The surface this nanobody covers on its target, a DUF4439 domain-containing protein from Actinomycetes, is mostly helical, with exposed leucines among charged residues and nearby loops. The binder reaches it mainly through its CDR2 and CDR3 loops.

Target sequence: MSTTELSESSEQAARKALEAEHAAVWLYGLATAFTEEPKVRSEVDEAAATHREHRDRARRLLRAAGAAPPSAEPAYRPPKAVTDQNSALRALLAAEQDCSVGWLAVLERSESRQLSELALTCLTEAATRATRWRLRLGIEPSAPAFPGRE

Starting nanobody: DVQLVESGGGLVQPGGSLRLSCAASGFFSSIQIQGWFRQAPGKEREFIGAILVWIGLPYYAVSEKGRFTISRDNSKNTLYLQMNSLRPEDTAVYYCAAIVRFRGPTRQYENFNYWGQGTLVTVSS

Here is the predicted structure of the unmutated complex.
């Protein structure tokens, strides 16, 4: 029995955010194989652990609300082939941007305090890591206004 | 308690620009989201946009077409609304609002905890 029901809009947003977290977990697993610098490897490993935590919290929250959390796909396809550290970081940046979009959509629609607090936490972490990867890639943030664009 | 004070309203011609300010004081470190609403005569209060204070990420009403830009100077605890290409239908009282504790969807005025008293913007030829 659910202790809190979500509106259809809020549930769909939460499901999409969890799908983005599933993709991020998988992509971080791929990216680990291409880290070349010890500091980058450490940062990638830390981020991977955080995404697994966010995935698990999102899954638990959806179950507690009486919704079936989406399952991960067996594999994911990055936008471009991952062949070295820079291409790995570009894939991770895209994953963080997708997580940001998903969690912002949740935050905007959620009627649940628990879901809103989770969304804010996950969005803040994704935006922070997107900035870190941009800096490592030498990418200026001038093109997009902010992570989590509508 | 958080206090919000809007300023910068006034009379402007169609096609003009105006920048509104909203200074936060009191227990302002607790603000998680700060945003702008407006209320035209005889209409419901309308969400314009807001910013996630910690990371500086703005989000806007679905109907917003890119004429308005929200920013925040955290060193001055001041939220801004830059309004460009103003039209007569933008005439309204503009309100600053803040979320300290989440109560529901963050685009709905009922879920904002603190409010300023508003500043009038009139767009007229």

Residues are numbered sequentially along each chain, without an antibody numbering scheme. Structures and outcomes alike are computed rather than measured, with each effect drawn from a comparison of predicted interfaces. Every round starts from the best design so far, called the baseline.

## Round 1: Y59K and F102N

What happens when two binder aromatics turn polar, through Y59K in CDR2 and F102N in CDR3? The variant is predicted to bind more weakly. In the baseline, Y59 rests against target L104 and E108, while F102 covers target L107, S116 and L120. Losing ring surface probably hurts, but the variant has no reliable pose, and neither replacement can be singled out.

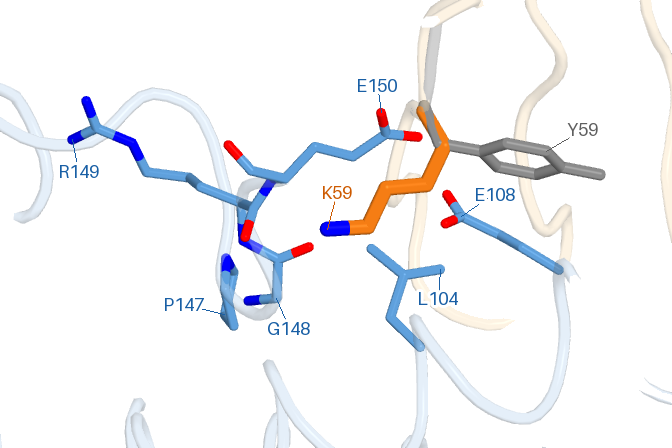
Y59K is overlaid on the earlier pose near target L104 and E108, with the old side chain gray, the new one orange and target residues blue. Each close-up shows one of several predicted models, with close polar atoms joined by dashes; the discussion ignores those that don't recur across predictions.

## Round 2: F102L and P105G

How does CDR3 respond to F102L with P105G? Predicted binding weakens. The original P105 sits against target R109, S110 and E111. Glycine removes that ring and may loosen the loop, while leucine offers the target less surface than phenylalanine. Either could matter, and the new contacts are uncertain.

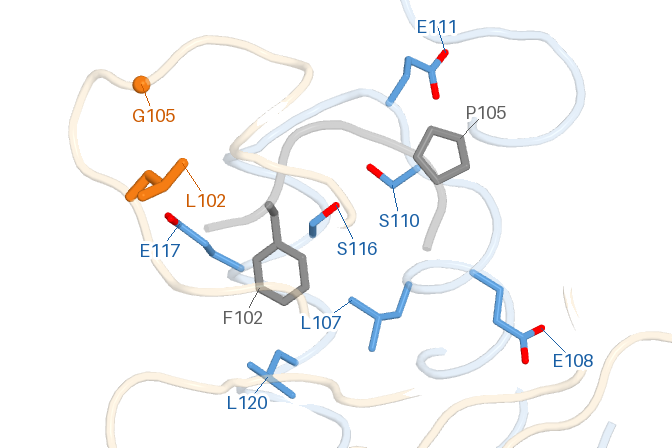
F102L and P105G are laid onto the earlier pose beside target L107, S110, E111 and L120.

## Round 3: R101G and T106V

What about R101G and T106V, also in CDR3? This pair is predicted to bind more weakly. Glycine removes a positive charge near target R113, but valine lacks the hydroxyl with which binder T106 hydrogen-bonds to the backbone of target L107. That loss may outweigh any relief from repulsion, though no dependable pose confirms it.

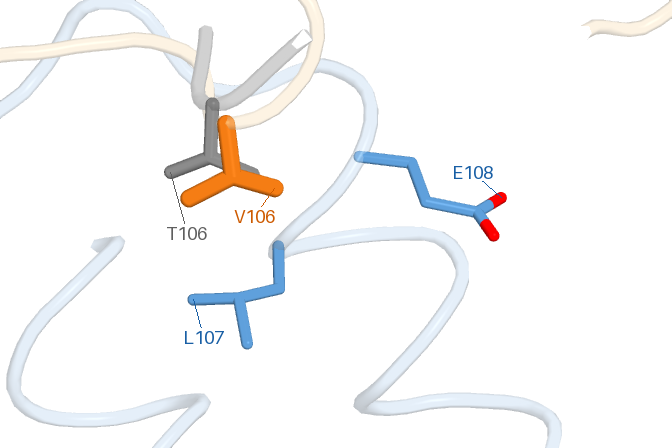
T106V is shown beside target L107 and E108.

## Round 4: I55W

What does a larger side chain, I55W, do in CDR2? The nanobody is predicted to bind far more weakly. Isoleucine lies against T124 on a target helix, and the variant cannot be placed with confidence. Tryptophan may simply be too bulky for this spot.

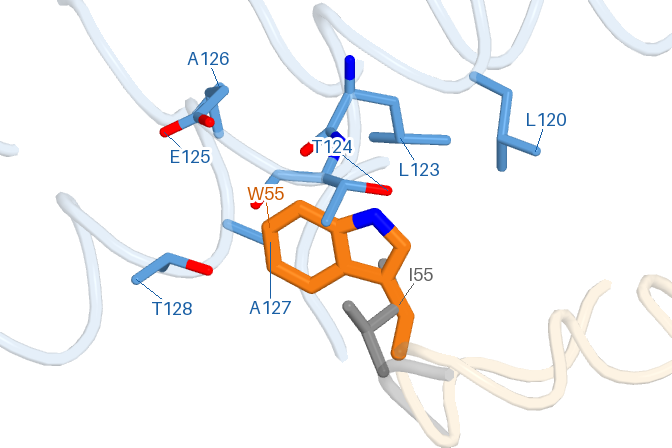
I55W is superimposed on the earlier pose near target L123, T124 and A127.

## Round 5: I33V and L52F

How do I33V in CDR1 and L52F in CDR2 fare together? Weaker binding is predicted. Binder I33 only grazes target L107, whereas binder L52 nestles against target L107 and L123. A rigid ring might crowd these leucines, but the pose is unresolved and the shorter valine could also contribute.

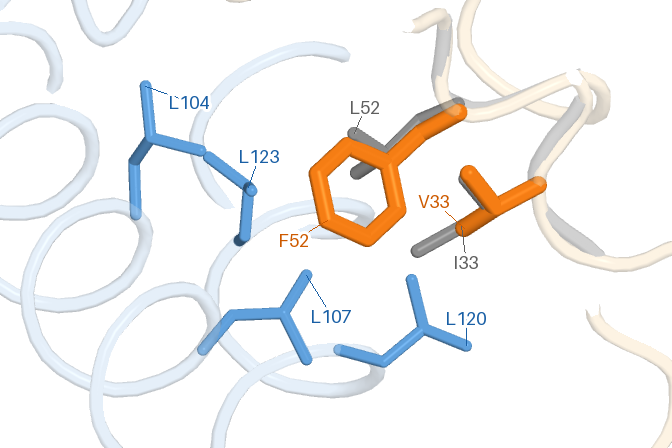
I33V and L52F appear on the earlier pose with target L104, L107, L120 and L123.

## Round 6: P58I and G104R

What follows from P58I in CDR2 and G104R in CDR3? The design is expected to bind more weakly. P58 brushes target F146, and G104 skims target S110 and E111. Such light contacts explain little, and no clear pose emerges. Proline and glycine may instead help shape their loops.

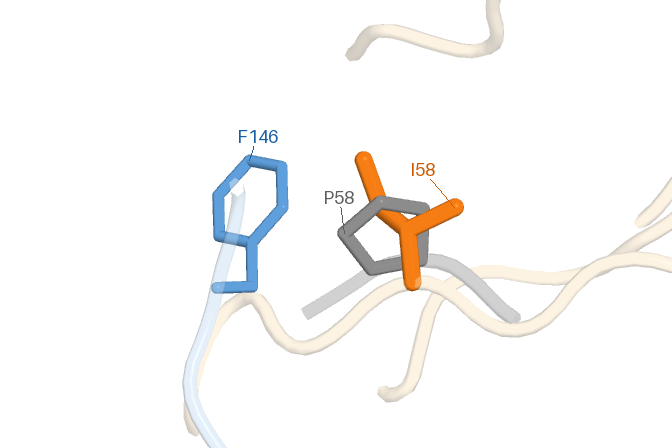
P58I is overlaid on the earlier pose next to target F146.

## Round 7: V100R

Does adding a charge to CDR3 with V100R make a difference? Predicted binding is essentially unchanged, so the baseline stays. Neither valine nor arginine keeps a steady contact with the target, which probably explains the indifference.

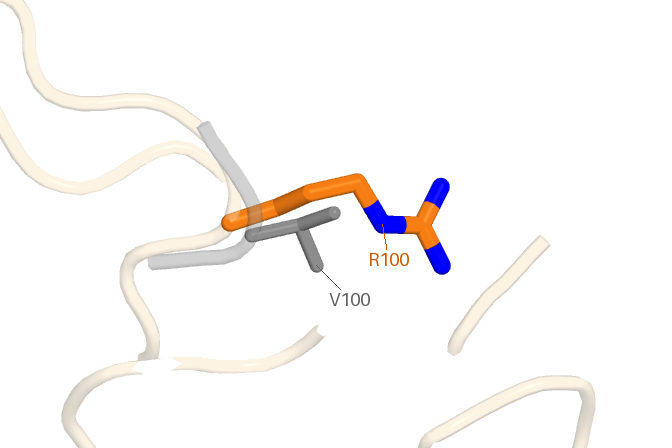
V100R is shown with no target residue close enough to draw.

## Round 8: Y59N

What does Y59N do on its own? It is predicted to make the nanobody bind more weakly. Asparagine can form hydrogen bonds but lacks the broad ring that meets target L104 and E108. Although the variant's placement is uncertain, this single replacement suggests that the ring's packing matters.

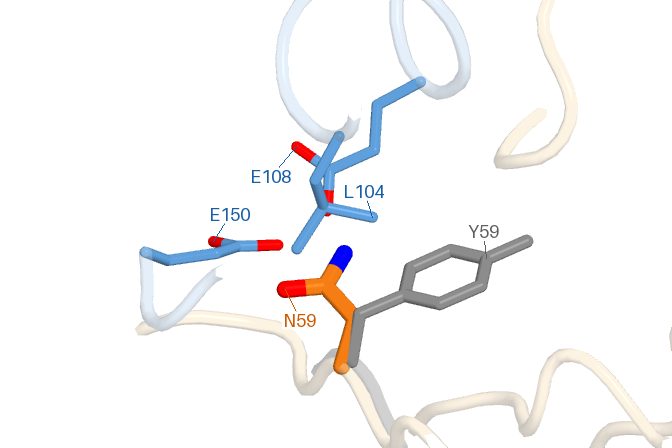
Y59N is laid onto the earlier pose near target L104, E108 and E150.

## Round 9: T106K

How does lysine compare with threonine in T106K? The variant is predicted to bind more weakly. Binder T106 lies against target L107 and hydrogen-bonds to its backbone, while its own backbone bonds with that of target E108. A long lysine probably fits this close approach poorly, though its contacts remain unclear.

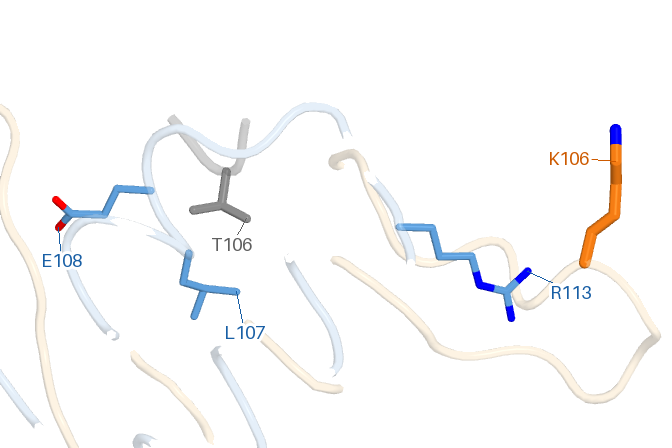
T106K appears on the earlier pose with target L107, E108 and R113.

## Round 10: F102W

What if the CDR3 phenylalanine grows, through F102W? Modelled binding is weaker, with no trustworthy pose. Phenylalanine fits among target L107, S116 and L120. Since tryptophan is also aromatic, the site seems to care about size and shape as well as hydrophobicity.

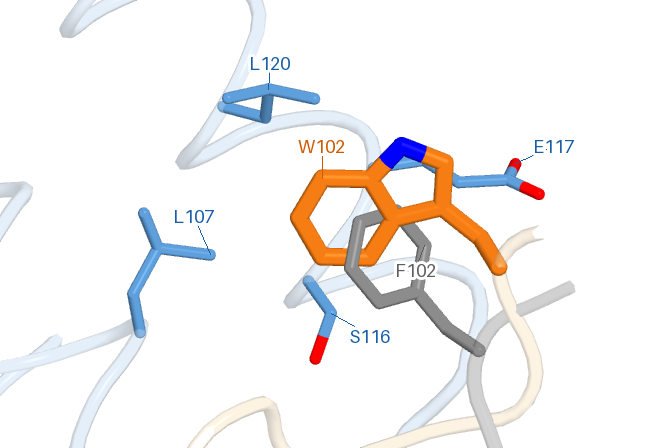
F102W is shown among target L107, S116, E117 and L120.

## Round 11: L52I and W54G

What comes of pairing L52I with W54G in CDR2? This design is predicted to bind far more tightly and becomes the baseline. I52 keeps leucine's contact with target L107 but not target L123, and neither residue at binder position 54 touches the target steadily. Elsewhere, binder Y60 gains packing against target R149. The loop may settle more comfortably, but the contacts do not fully explain the gain, and neither replacement can take sole credit.

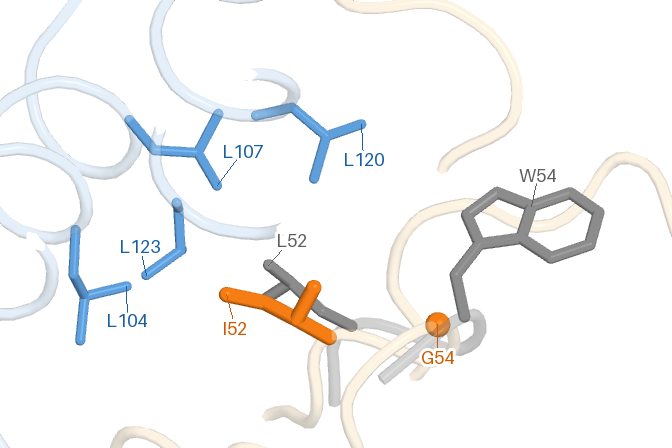
L52I and W54G are shown with target L104, L107, L120 and L123.

## Round 12: Q32R

How does Q32R in CDR1 change things? The nanobody is predicted to bind more tightly, and the replacement is carried forward. Like glutamine, arginine lies against target L120, but it adds a salt bridge to target E117. Its long stem and charged tip appear to suit a leucine with an acidic neighbor.

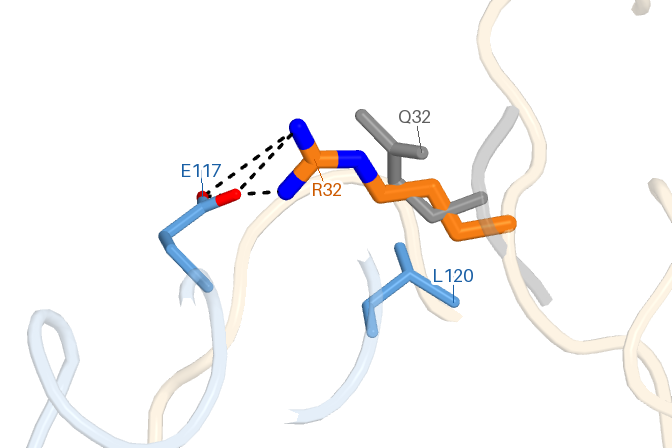
Q32R is shown beside target E117 and L120.

## Round 13: Q108K

Does Q108K in the binder's CDR3 have an effect? Predicted binding stays about level, and the replacement is not kept. Neither side chain engages the target consistently, so the added charge has no evident partner.

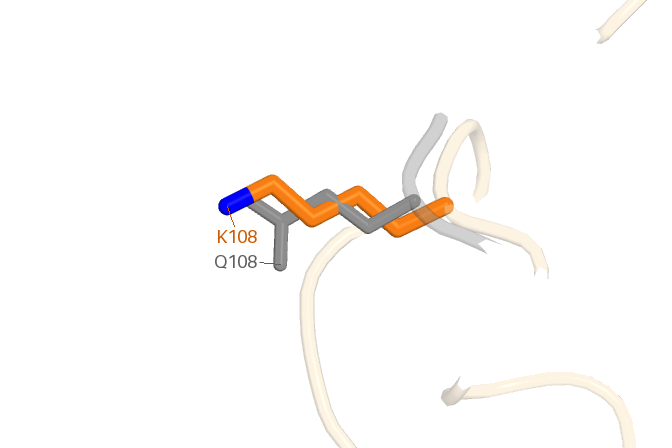
Q108K appears without any target residue in drawing range.

## Round 14: P105K

What happens with P105K in CDR3? The variant is predicted to bind far more weakly. Where proline rests against target R109, S110 and E111, lysine only grazes E111. The binder shifts, and its T106 loses the hydrogen bonds to target L107 and E108. Proline therefore seems both to pack and to position its neighbor.

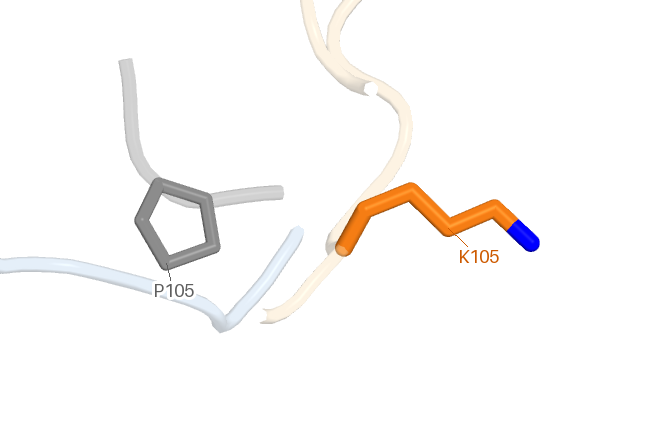
P105K is shown with the old binder laid onto the new pose and no target residue near enough to draw.

## Round 15: I52F and Y59R

How does CDR2 take I52F with Y59R? Far weaker binding is predicted. F52 keeps the contact with target L107 and reaches target L120, but R59 loses tyrosine's hold on target L104 and E108. As the pose shifts, binder L57 leaves target L123, and binder T106 loses its backbone bond to target E108. The missing tyrosine is a plausible cause, though the replacements are not separated here.

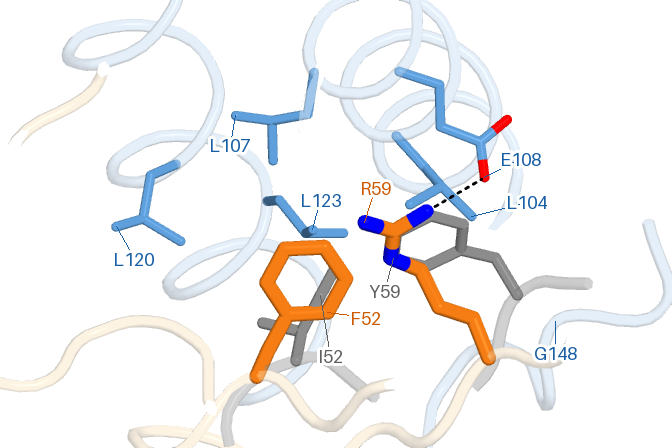
I52F and Y59R are shown with target L104, L107, E108, L120 and L123.

## Round 16: R101W and G104N

What do R101W and G104N do to CDR3? Together they are predicted to make it bind far more weakly. Binder R101 leans against target R113 despite their like charges, and binder G104 lightly touches target S110 and E111. Added bulk or lost backbone freedom could be responsible, but without a credible pose the cause stays open.

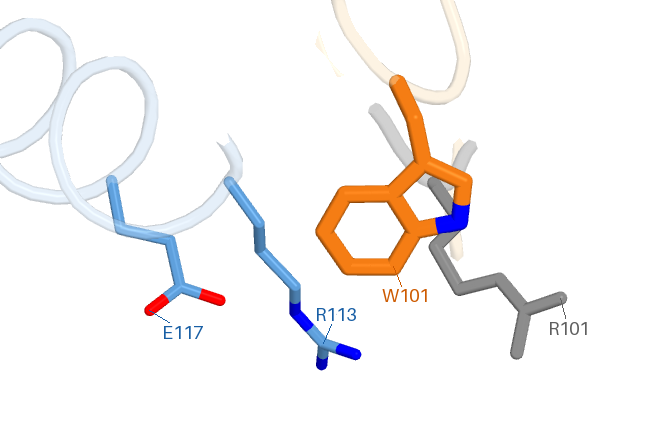
R101W is shown near target R113 and E117.

## What this target wants

The best design is the one from round 12. It carries Q32R, L52I and W54G, has a confidently modelled interface, and is predicted to bind far more tightly than the start.

Final nanobody: DVQLVESGGGLVQPGGSLRLSCAASGFFSSIRIQGWFRQAPGKEREFIGAIIVGIGLPYYAVSEKGRFTISRDNSKNTLYLQMNSLRPEDTAVYYCAAIVRFRGPTRQYENFNYWGQGTLVTVSS

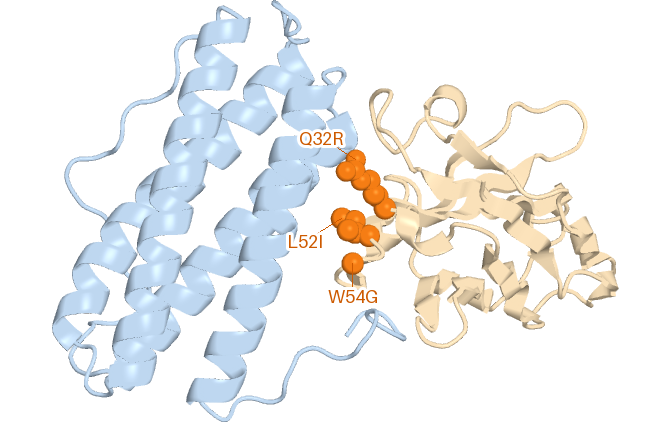
The final complex shows the target in pale blue and the binder in pale orange, with side chains that differ from the start as orange spheres.

The predictions favor well-fitted hydrophobic side chains over the target's leucines. Binder I33 and I52 meet target L107, binder I55 covers target L123, T124 and A127, and binder L57 meets target L123 and F146. Tyrosine is preferred at binder position 59 and phenylalanine at 102, while isoleucine at 52 and glycine at 54 are supported only as a pair.

In CDR3, the predictions favor proline at 105 and threonine at 106, which together appear to hold the loop against the target's backbone. Added positive charge helps at binder position 32, where arginine reaches target E117, and makes little difference at binder positions 100 and 108.

They argue against tryptophan at binder positions 55 and 102, lysine at 105 and 106, and giving up the ring at 59. Keeping binder P58, R101 and G104 and avoiding phenylalanine at 52 also looks prudent, though that evidence comes only from paired replacements.